Scientist: The surface the binder covers is a mixed one on a phosphoesterase from Lachnospiraceae: an acidic stretch of helix that turns greasy, a strand beside it, and loops at the edge. The binder is an 83-residue miniprotein. Here are the two chains.

Target: MKVLIISDTHRSLRNFYEAVDREGRVDQLLHLGDVEGDEEEICAYAGCPVVFVAGNNDFFSRNDRDHELVLQGVRIFMTHGHNYGVSMGTWRLEEEGRSRQADVVLFGHTHRPEVCKKNGIILANPGSLSYPRQQGRQPSYAIMEIGQDKKIDISIKFLK

Starting binder: MRIVKVKNKEVKTPRGRIRRFPFAVLRTDSGERYLLSVKYDENGRPSIELSNLKAISRGSYRLVPPDEETRRLFEELRRRIEQ

On the target, the acids are Glu39, Glu40 and Glu41, the greasy part is Cys43, Ala44 and Tyr45, and the strand is Val50 to Phe52. What do we know about the binder, and how?

Colleague: Only predictions. Structures and outcomes alike are computed, not measured: each effect on binding is inferred from how a structure prediction model judges the interface. In the starting model, the binder's Lys5 and Arg33 pair with the target's Glu40, Lys7 pairs with Glu41, and Phe23 lies against both acids and Ala44. Near the far edge, Arg58 pairs with Asp64, while Tyr61 lines up with the target's strand.

Scientist: The first candidate has three changes, K5I/F23Y/L53A. Two are on strands facing the acidic helix, and Leu53 is on strand 6. What happens?

Colleague: Computed binding goes down sharply, so the start remains the best design so far. Lys5 pairs with Glu40, Phe23 covers Glu40, Glu41 and Ala44, and Leu53 rests on Cys43. The variant's placement is too uncertain to read new contacts. Losing a positive charge opposite Glu40 may contribute, but the three changes can't be separated.

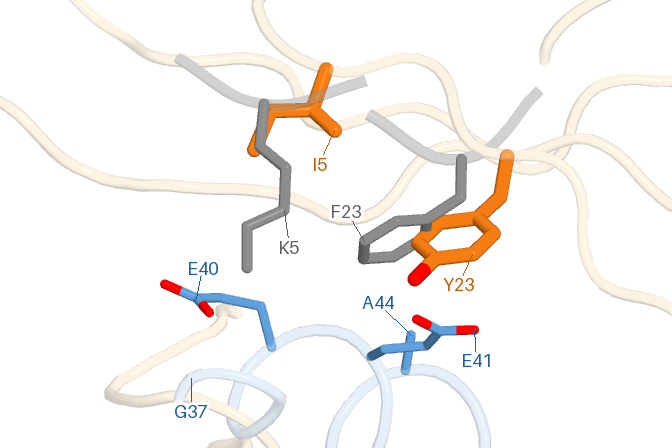
K5I and F23Y in close-up, with old side chains gray, new ones orange, and the target's Gly37, Glu40, Glu41 and Ala44 blue. Throughout, dashed lines are the polar contacts of just the one model drawn; some don't hold up in repeat predictions, and the text doesn't count them.

Scientist: Next, Y61F alone, on strand 7. It removes only a hydroxyl.

Colleague: Computed binding is essentially unchanged, and the start stays in place. Tyr61 touches the target's Cys43 and Phe52 and shares a backbone hydrogen bond with Val50. Phe61 instead leans on Cys48 and Pro49, and the Val50 bond is no longer seen. Elsewhere, Lys9 gains contact with Glu41, and Lys39 with Tyr45. Perhaps these gains offset the losses, since the aromatic ring is kept.

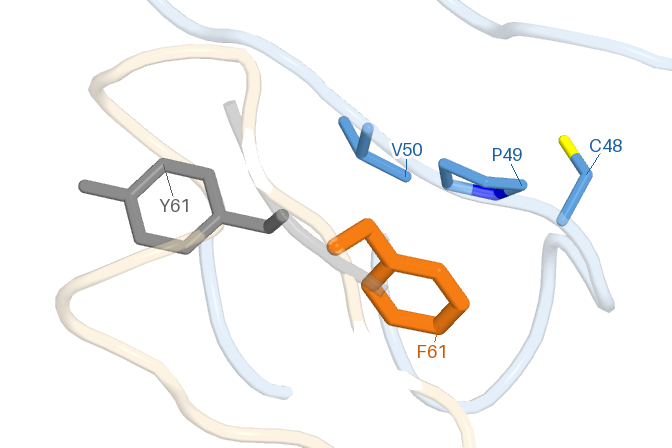
Y61F in close-up, with the old binder laid onto the new pose and the target's Cys48, Pro49 and Val50 drawn.

Scientist: And V25A, on strand 4, again from the start?

Colleague: No real difference in predicted binding, so it isn't carried forward. Val25 sits against the target's Glu40, and the smaller Ala25 only grazes it. The likely reading is that this contact, a greasy side chain beside an acid, contributes little.

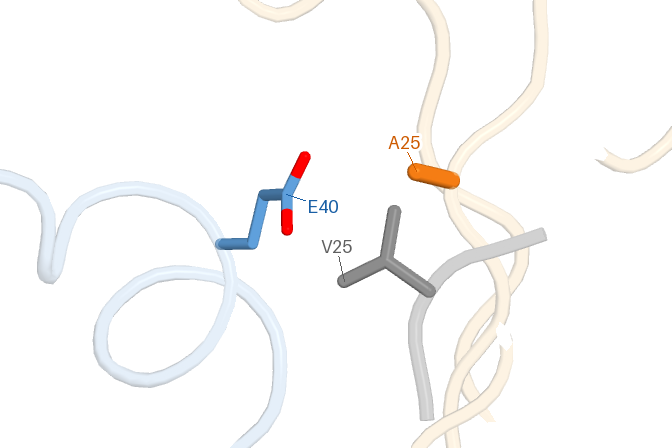
V25A in close-up, with the target's Glu40.

Scientist: Then a triple candidate, K9I/L53R/L63Y: a loop position and two strand positions.

Colleague: It is a much poorer predicted binder, and the start holds. Lys9 lightly touches the target's Tyr17, Glu41 and Tyr45, Leu53 rests on Cys43, and Leu63 just reaches Cys43. The model can't place the variant reliably, so its contacts say nothing. Putting a charge where Leu53 meets Cys43 may be one problem, but the blame can't be divided.

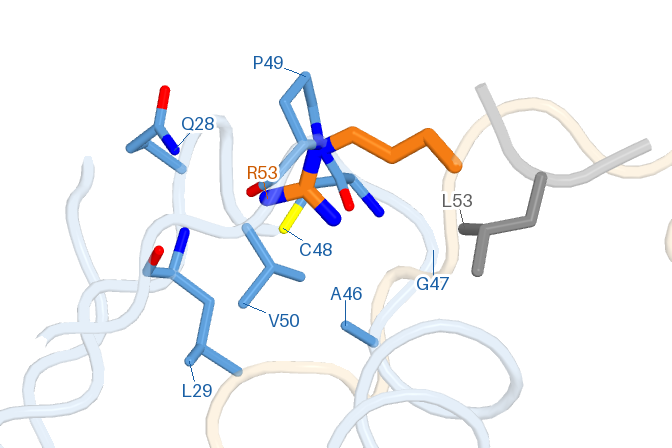
L53R in close-up, laid onto the earlier design's pose, with the target's Gln28, Leu29, Ala46, Gly47, Cys48, Pro49 and Val50.

Scientist: What about Lys9 on its own, as K9T?

Colleague: This one is expected to hurt, so the best design so far is unchanged. Thr9 keeps a light touch on the target's Tyr17 but loses Glu41 and Tyr45. Lys39 gains a hydrogen bond to Tyr45's backbone, and Lys12's backbone gains one to the target's Arg14, yet the prediction still falls. A likely reason is that threonine is shorter and has no charge to offer Glu41.

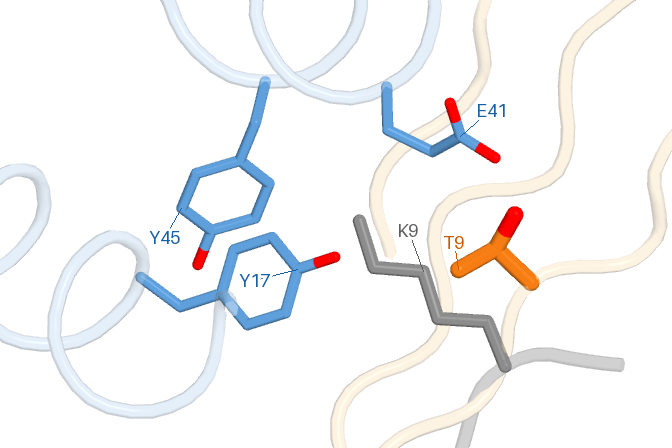
K9T in close-up, with the target's Tyr17, Glu41 and Tyr45.

Scientist: Now strand 1, where Lys7 pairs with Glu41. K7R keeps the positive charge.

Colleague: Computed binding goes down all the same, and the start is kept. Arg7 has no lasting contact with the target, so the pairing with Glu41 is gone. That fits the drop, though the contacts don't show why arginine fails to hold on.

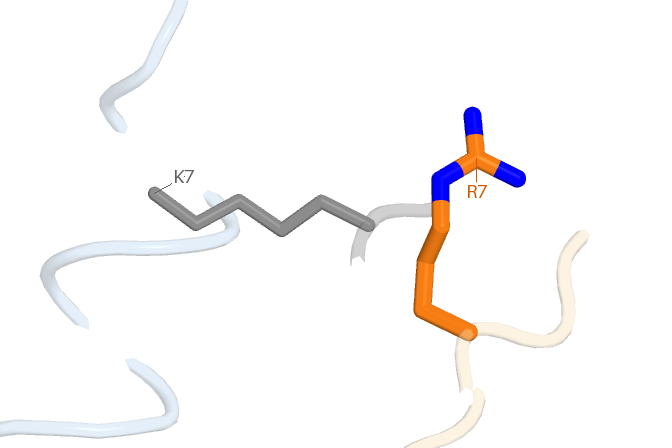
K7R in close-up, with the old binder laid onto the new pose; no target residue is near enough to be drawn.

Scientist: And K7L, which drops the charge altogether?

Colleague: It is expected to hurt badly; the start stays. The model no longer settles on a trustworthy placement. Leucine can't pair with Glu41, which is probably part of the reason.

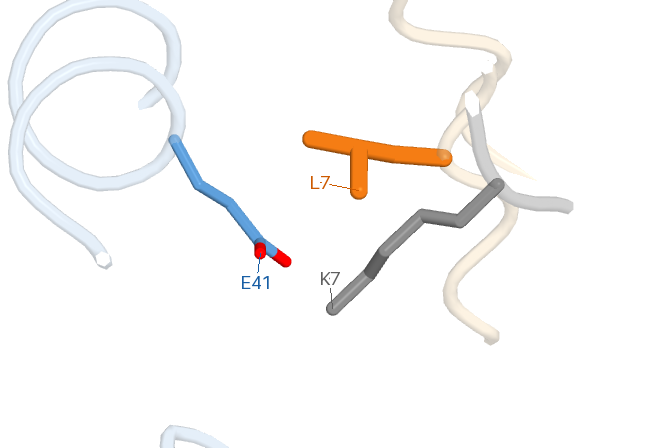
K7L in close-up, with the target's Glu41.

Scientist: Next come two aromatics and a histidine, K9F/V25H/L35Y. Leu35 is on strand 5, against Ala44.

Colleague: Computed binding falls steeply, and nothing is carried forward. Lys9 is near Glu41, Val25 sits against Glu40, and Leu35 covers Ala44; what replaces those contacts can't be read with confidence. Losing Lys9's charge beside Glu41 could matter, but this candidate doesn't isolate it.

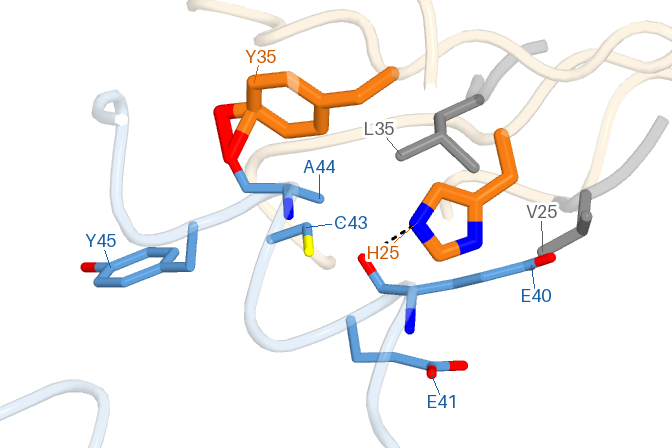
L35Y and V25H in close-up, with the target's Glu40, Glu41, Cys43, Ala44 and Tyr45.

Scientist: Does K9Y by itself tell us more?

Colleague: Yes: alone, it is a far poorer predicted binder, so the start remains. The new pose is unreliable, so Tyr9's own contacts are unknown. Like threonine, tyrosine lacks the positive charge that suits Glu41, and that is the simplest inference for both.

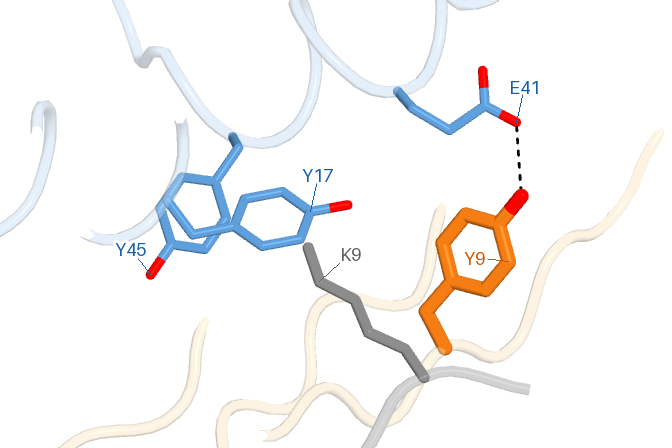
K9Y in close-up, with the target's Tyr17, Glu41 and Tyr45.

Scientist: Another triple, K5R/F23E/R58Y. Arg58 is the loop residue paired with Asp64.

Colleague: Computed binding drops heavily, and the start is still the best design so far. Before the changes, Lys5 pairs with Glu40, Phe23 covers Glu40, Glu41 and Ala44, and Arg58 both touches and pairs with Asp64. The variant has no dependable pose. Glu23 would bring a negative charge towards two acids, a plausible cause of trouble, though R58Y also removes a charge pair.

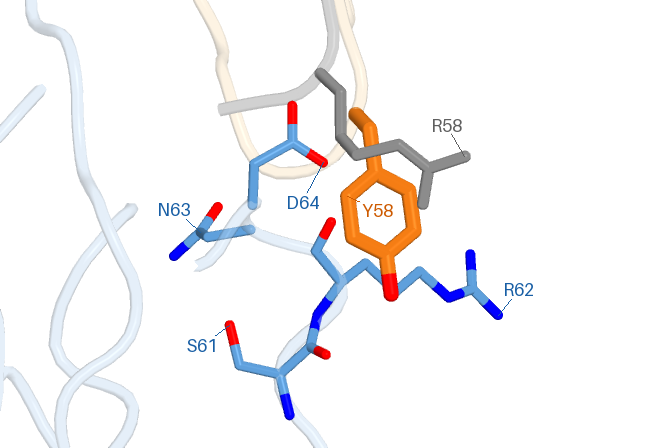
R58Y in close-up, laid onto the earlier design's pose, with the target's Ser61, Arg62, Asn63 and Asp64.

Scientist: F23Y comes back in the next candidate, F23Y/L35I/L63R, spread over strands 4, 5 and 7.

Colleague: This is a better predicted binder, by a plain margin, and it becomes the best design so far. Tyr23 keeps Ala44 but loses its contact with Glu40 and Glu41. Ile35 keeps Ala44 and adds Glu40. Arg63 now lies on the target's Pro49, where Leu63 only brushed Cys43, and Gly59's backbone gains a hydrogen bond to Asn63. The extra contacts may explain the gain, but no single change can claim it.

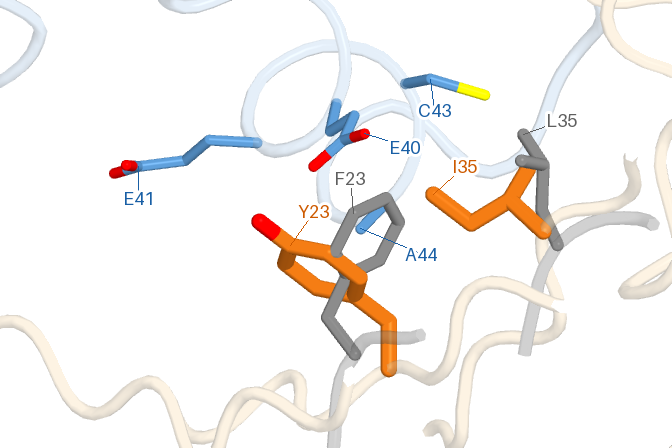
F23Y and L35I in close-up, with the old binder laid onto the new pose and the target's Glu40, Glu41, Cys43 and Ala44.

Scientist: Building on that one, R62L, at the binder's own Arg62 on strand 7?

Colleague: It is expected to hurt, so the triple stays. Arg62 only grazes the target's Pro49, and Leu62 has no lasting contact. The whole pose shifts: Leu53 reaches Glu40 and Tyr61 reaches Gly47 and Cys48, but Gly59 loses its backbone bonds to Phe52 and Asn63, and Tyr61 leaves Cys43. Those lost bonds probably outweigh the new contacts.

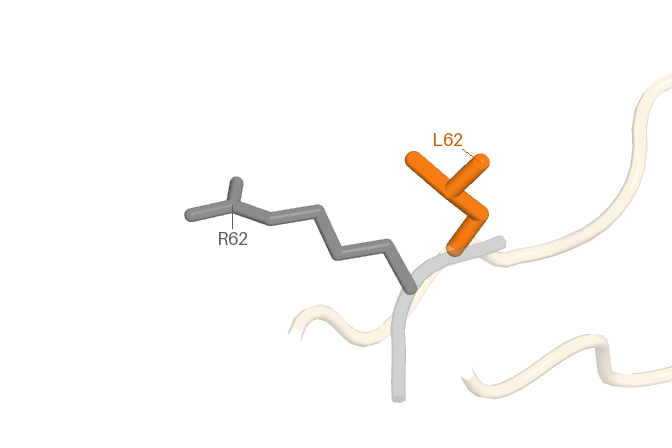
R62L in close-up, with the old binder laid onto the new pose; no target residue is near enough to be drawn.

Scientist: And K39S, in a loop near the target's Tyr45?

Colleague: Computed binding goes down, and the change is dropped. Lys39 lightly touches Tyr45 and Ala46; Ser39 reaches neither, probably because it is much shorter. Gly59's backbone bond to Asn63 also disappears, which the contacts don't explain.

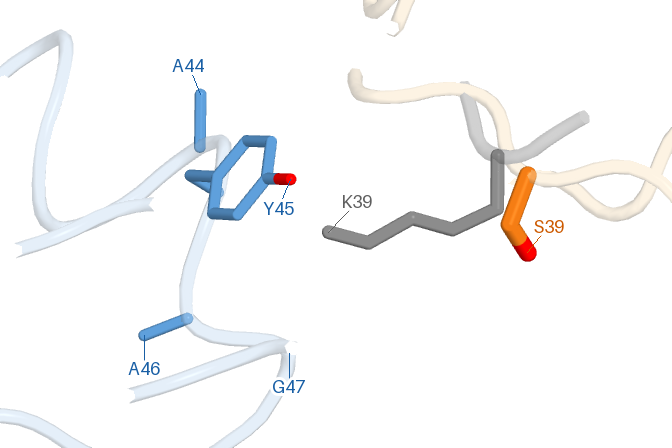
K39S in close-up, with the target's Ala44, Tyr45, Ala46 and Gly47.

Scientist: Gly59 keeps coming up. What does G59V do?

Colleague: It makes a much poorer predicted binder, and the best design so far stands. Val59 touches the target's Cys43, but the pose moves. Gly59's backbone bonds to Phe52 and Asn63 go, as do Tyr61's contacts with Cys43 and Val50 and Arg63's with Pro49. The likely cause is bulk where glycine has no side chain.

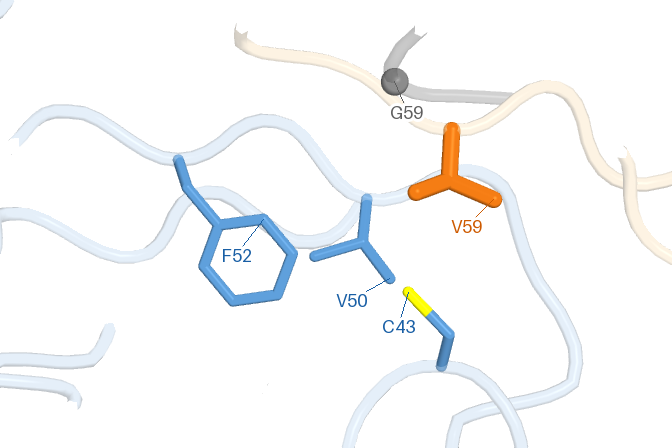
G59V in close-up, with the old binder laid onto the new pose and the target's Cys43, Val50 and Phe52.

Scientist: Next, R15H/F21K/V25F: two loop positions and strand 4.

Colleague: Predicted binding is hit hard, so none of it is kept. Arg15 pairs with the target's Glu18, Phe21 covers Ala44 and Tyr45, and Val25 just grazes Glu40. The new pose can't be trusted. Swapping Phe21's greasy ring for a charged chain is a reasonable suspect, but the three changes come together.

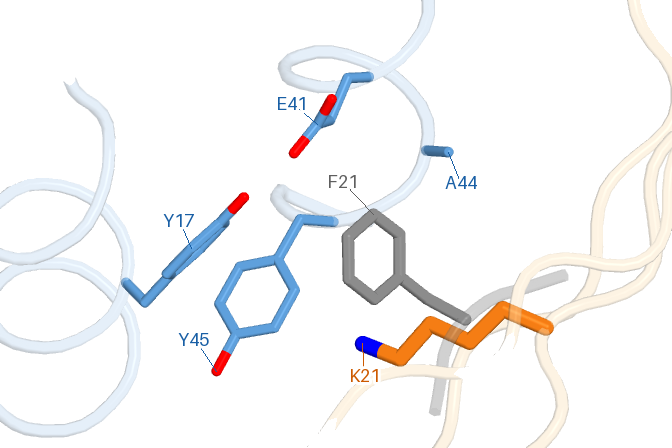
F21K in close-up, laid onto the earlier design's pose, with the target's Tyr17, Glu41, Ala44 and Tyr45.

Scientist: Then L53I, a swap between two greasy side chains of equal size on strand 6.

Colleague: Computed binding goes up by a large margin, and this is the new best design. Yet neither Leu53 nor Ile53 holds a steady contact with the target in these models. Around it, Ile35 gains Cys43 and Tyr61 gains Val50, while Arg63 lets go of Pro49. The effect looks indirect, and the contacts don't account for its size.

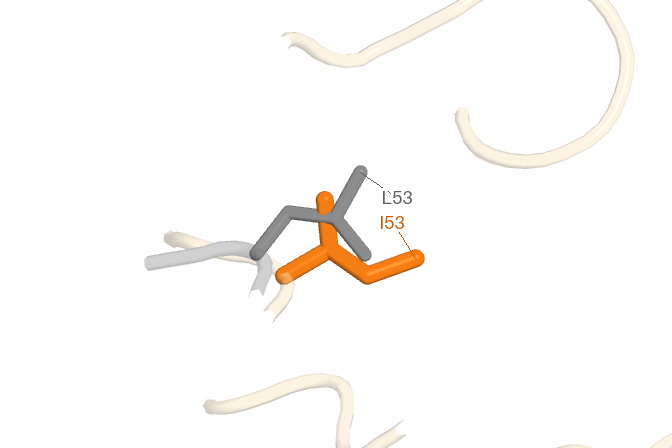
L53I in close-up; no target residue is near enough to be drawn.

Scientist: So where does the design end up?

Colleague: That candidate is the overall best, predicted to bind far better than the start. It carries F23Y, L35I, L53I and L63R, and the model is confident of its interface.

Final binder: MRIVKVKNKEVKTPRGRIRRFPYAVLRTDSGERYILSVKYDENGRPSIELSNIKAISRGSYRRVPPDEETRRLFEELRRRIEQ

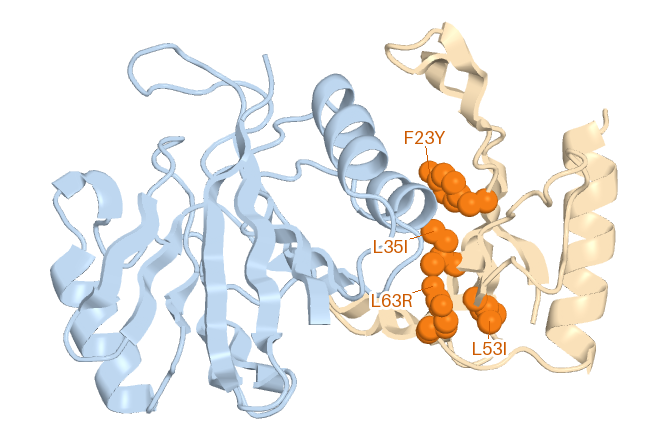
The whole final complex, with the target pale blue, the binder pale orange, and the side chains that differ from the start shown as orange spheres.

Scientist: What does this target want from a binder, then?

Colleague: The predictions favor positive charge facing the acidic helix. Lys9 is the clearest case: threonine and tyrosine each lower computed binding alone, and in the final model Lys9 pairs with Glu41. Lys7 also resists replacement in the starting design, even by arginine. Lys5 pairs with Glu40 at the end, but its changes were only tried in company.

For Ala44 and its surroundings, they favor greasy or aromatic side chains: Phe21, Tyr23 and Ile35. Tyr23 appears in both a failed and an improved candidate, so its own effect is unsettled. At position 53, isoleucine is strongly favored over leucine; alanine and arginine appear only in failed combinations.

Along the strand and outer loops, keep Gly59 small so its backbone can bond with Phe52. Keep the long, positive Lys39 and Arg62 too, as K39S and R62L both hurt. Arg58 still pairs with Asp64, though no change isolates its value. Position 61 tolerates tyrosine or phenylalanine, and position 25 valine or alanine, at least in the starting design.

What to avoid is losing positive charge beside the acids, and adding bulk at Gly59. Negative charge at position 23 is a sensible thing to avoid as well, but that rests on one mixed candidate.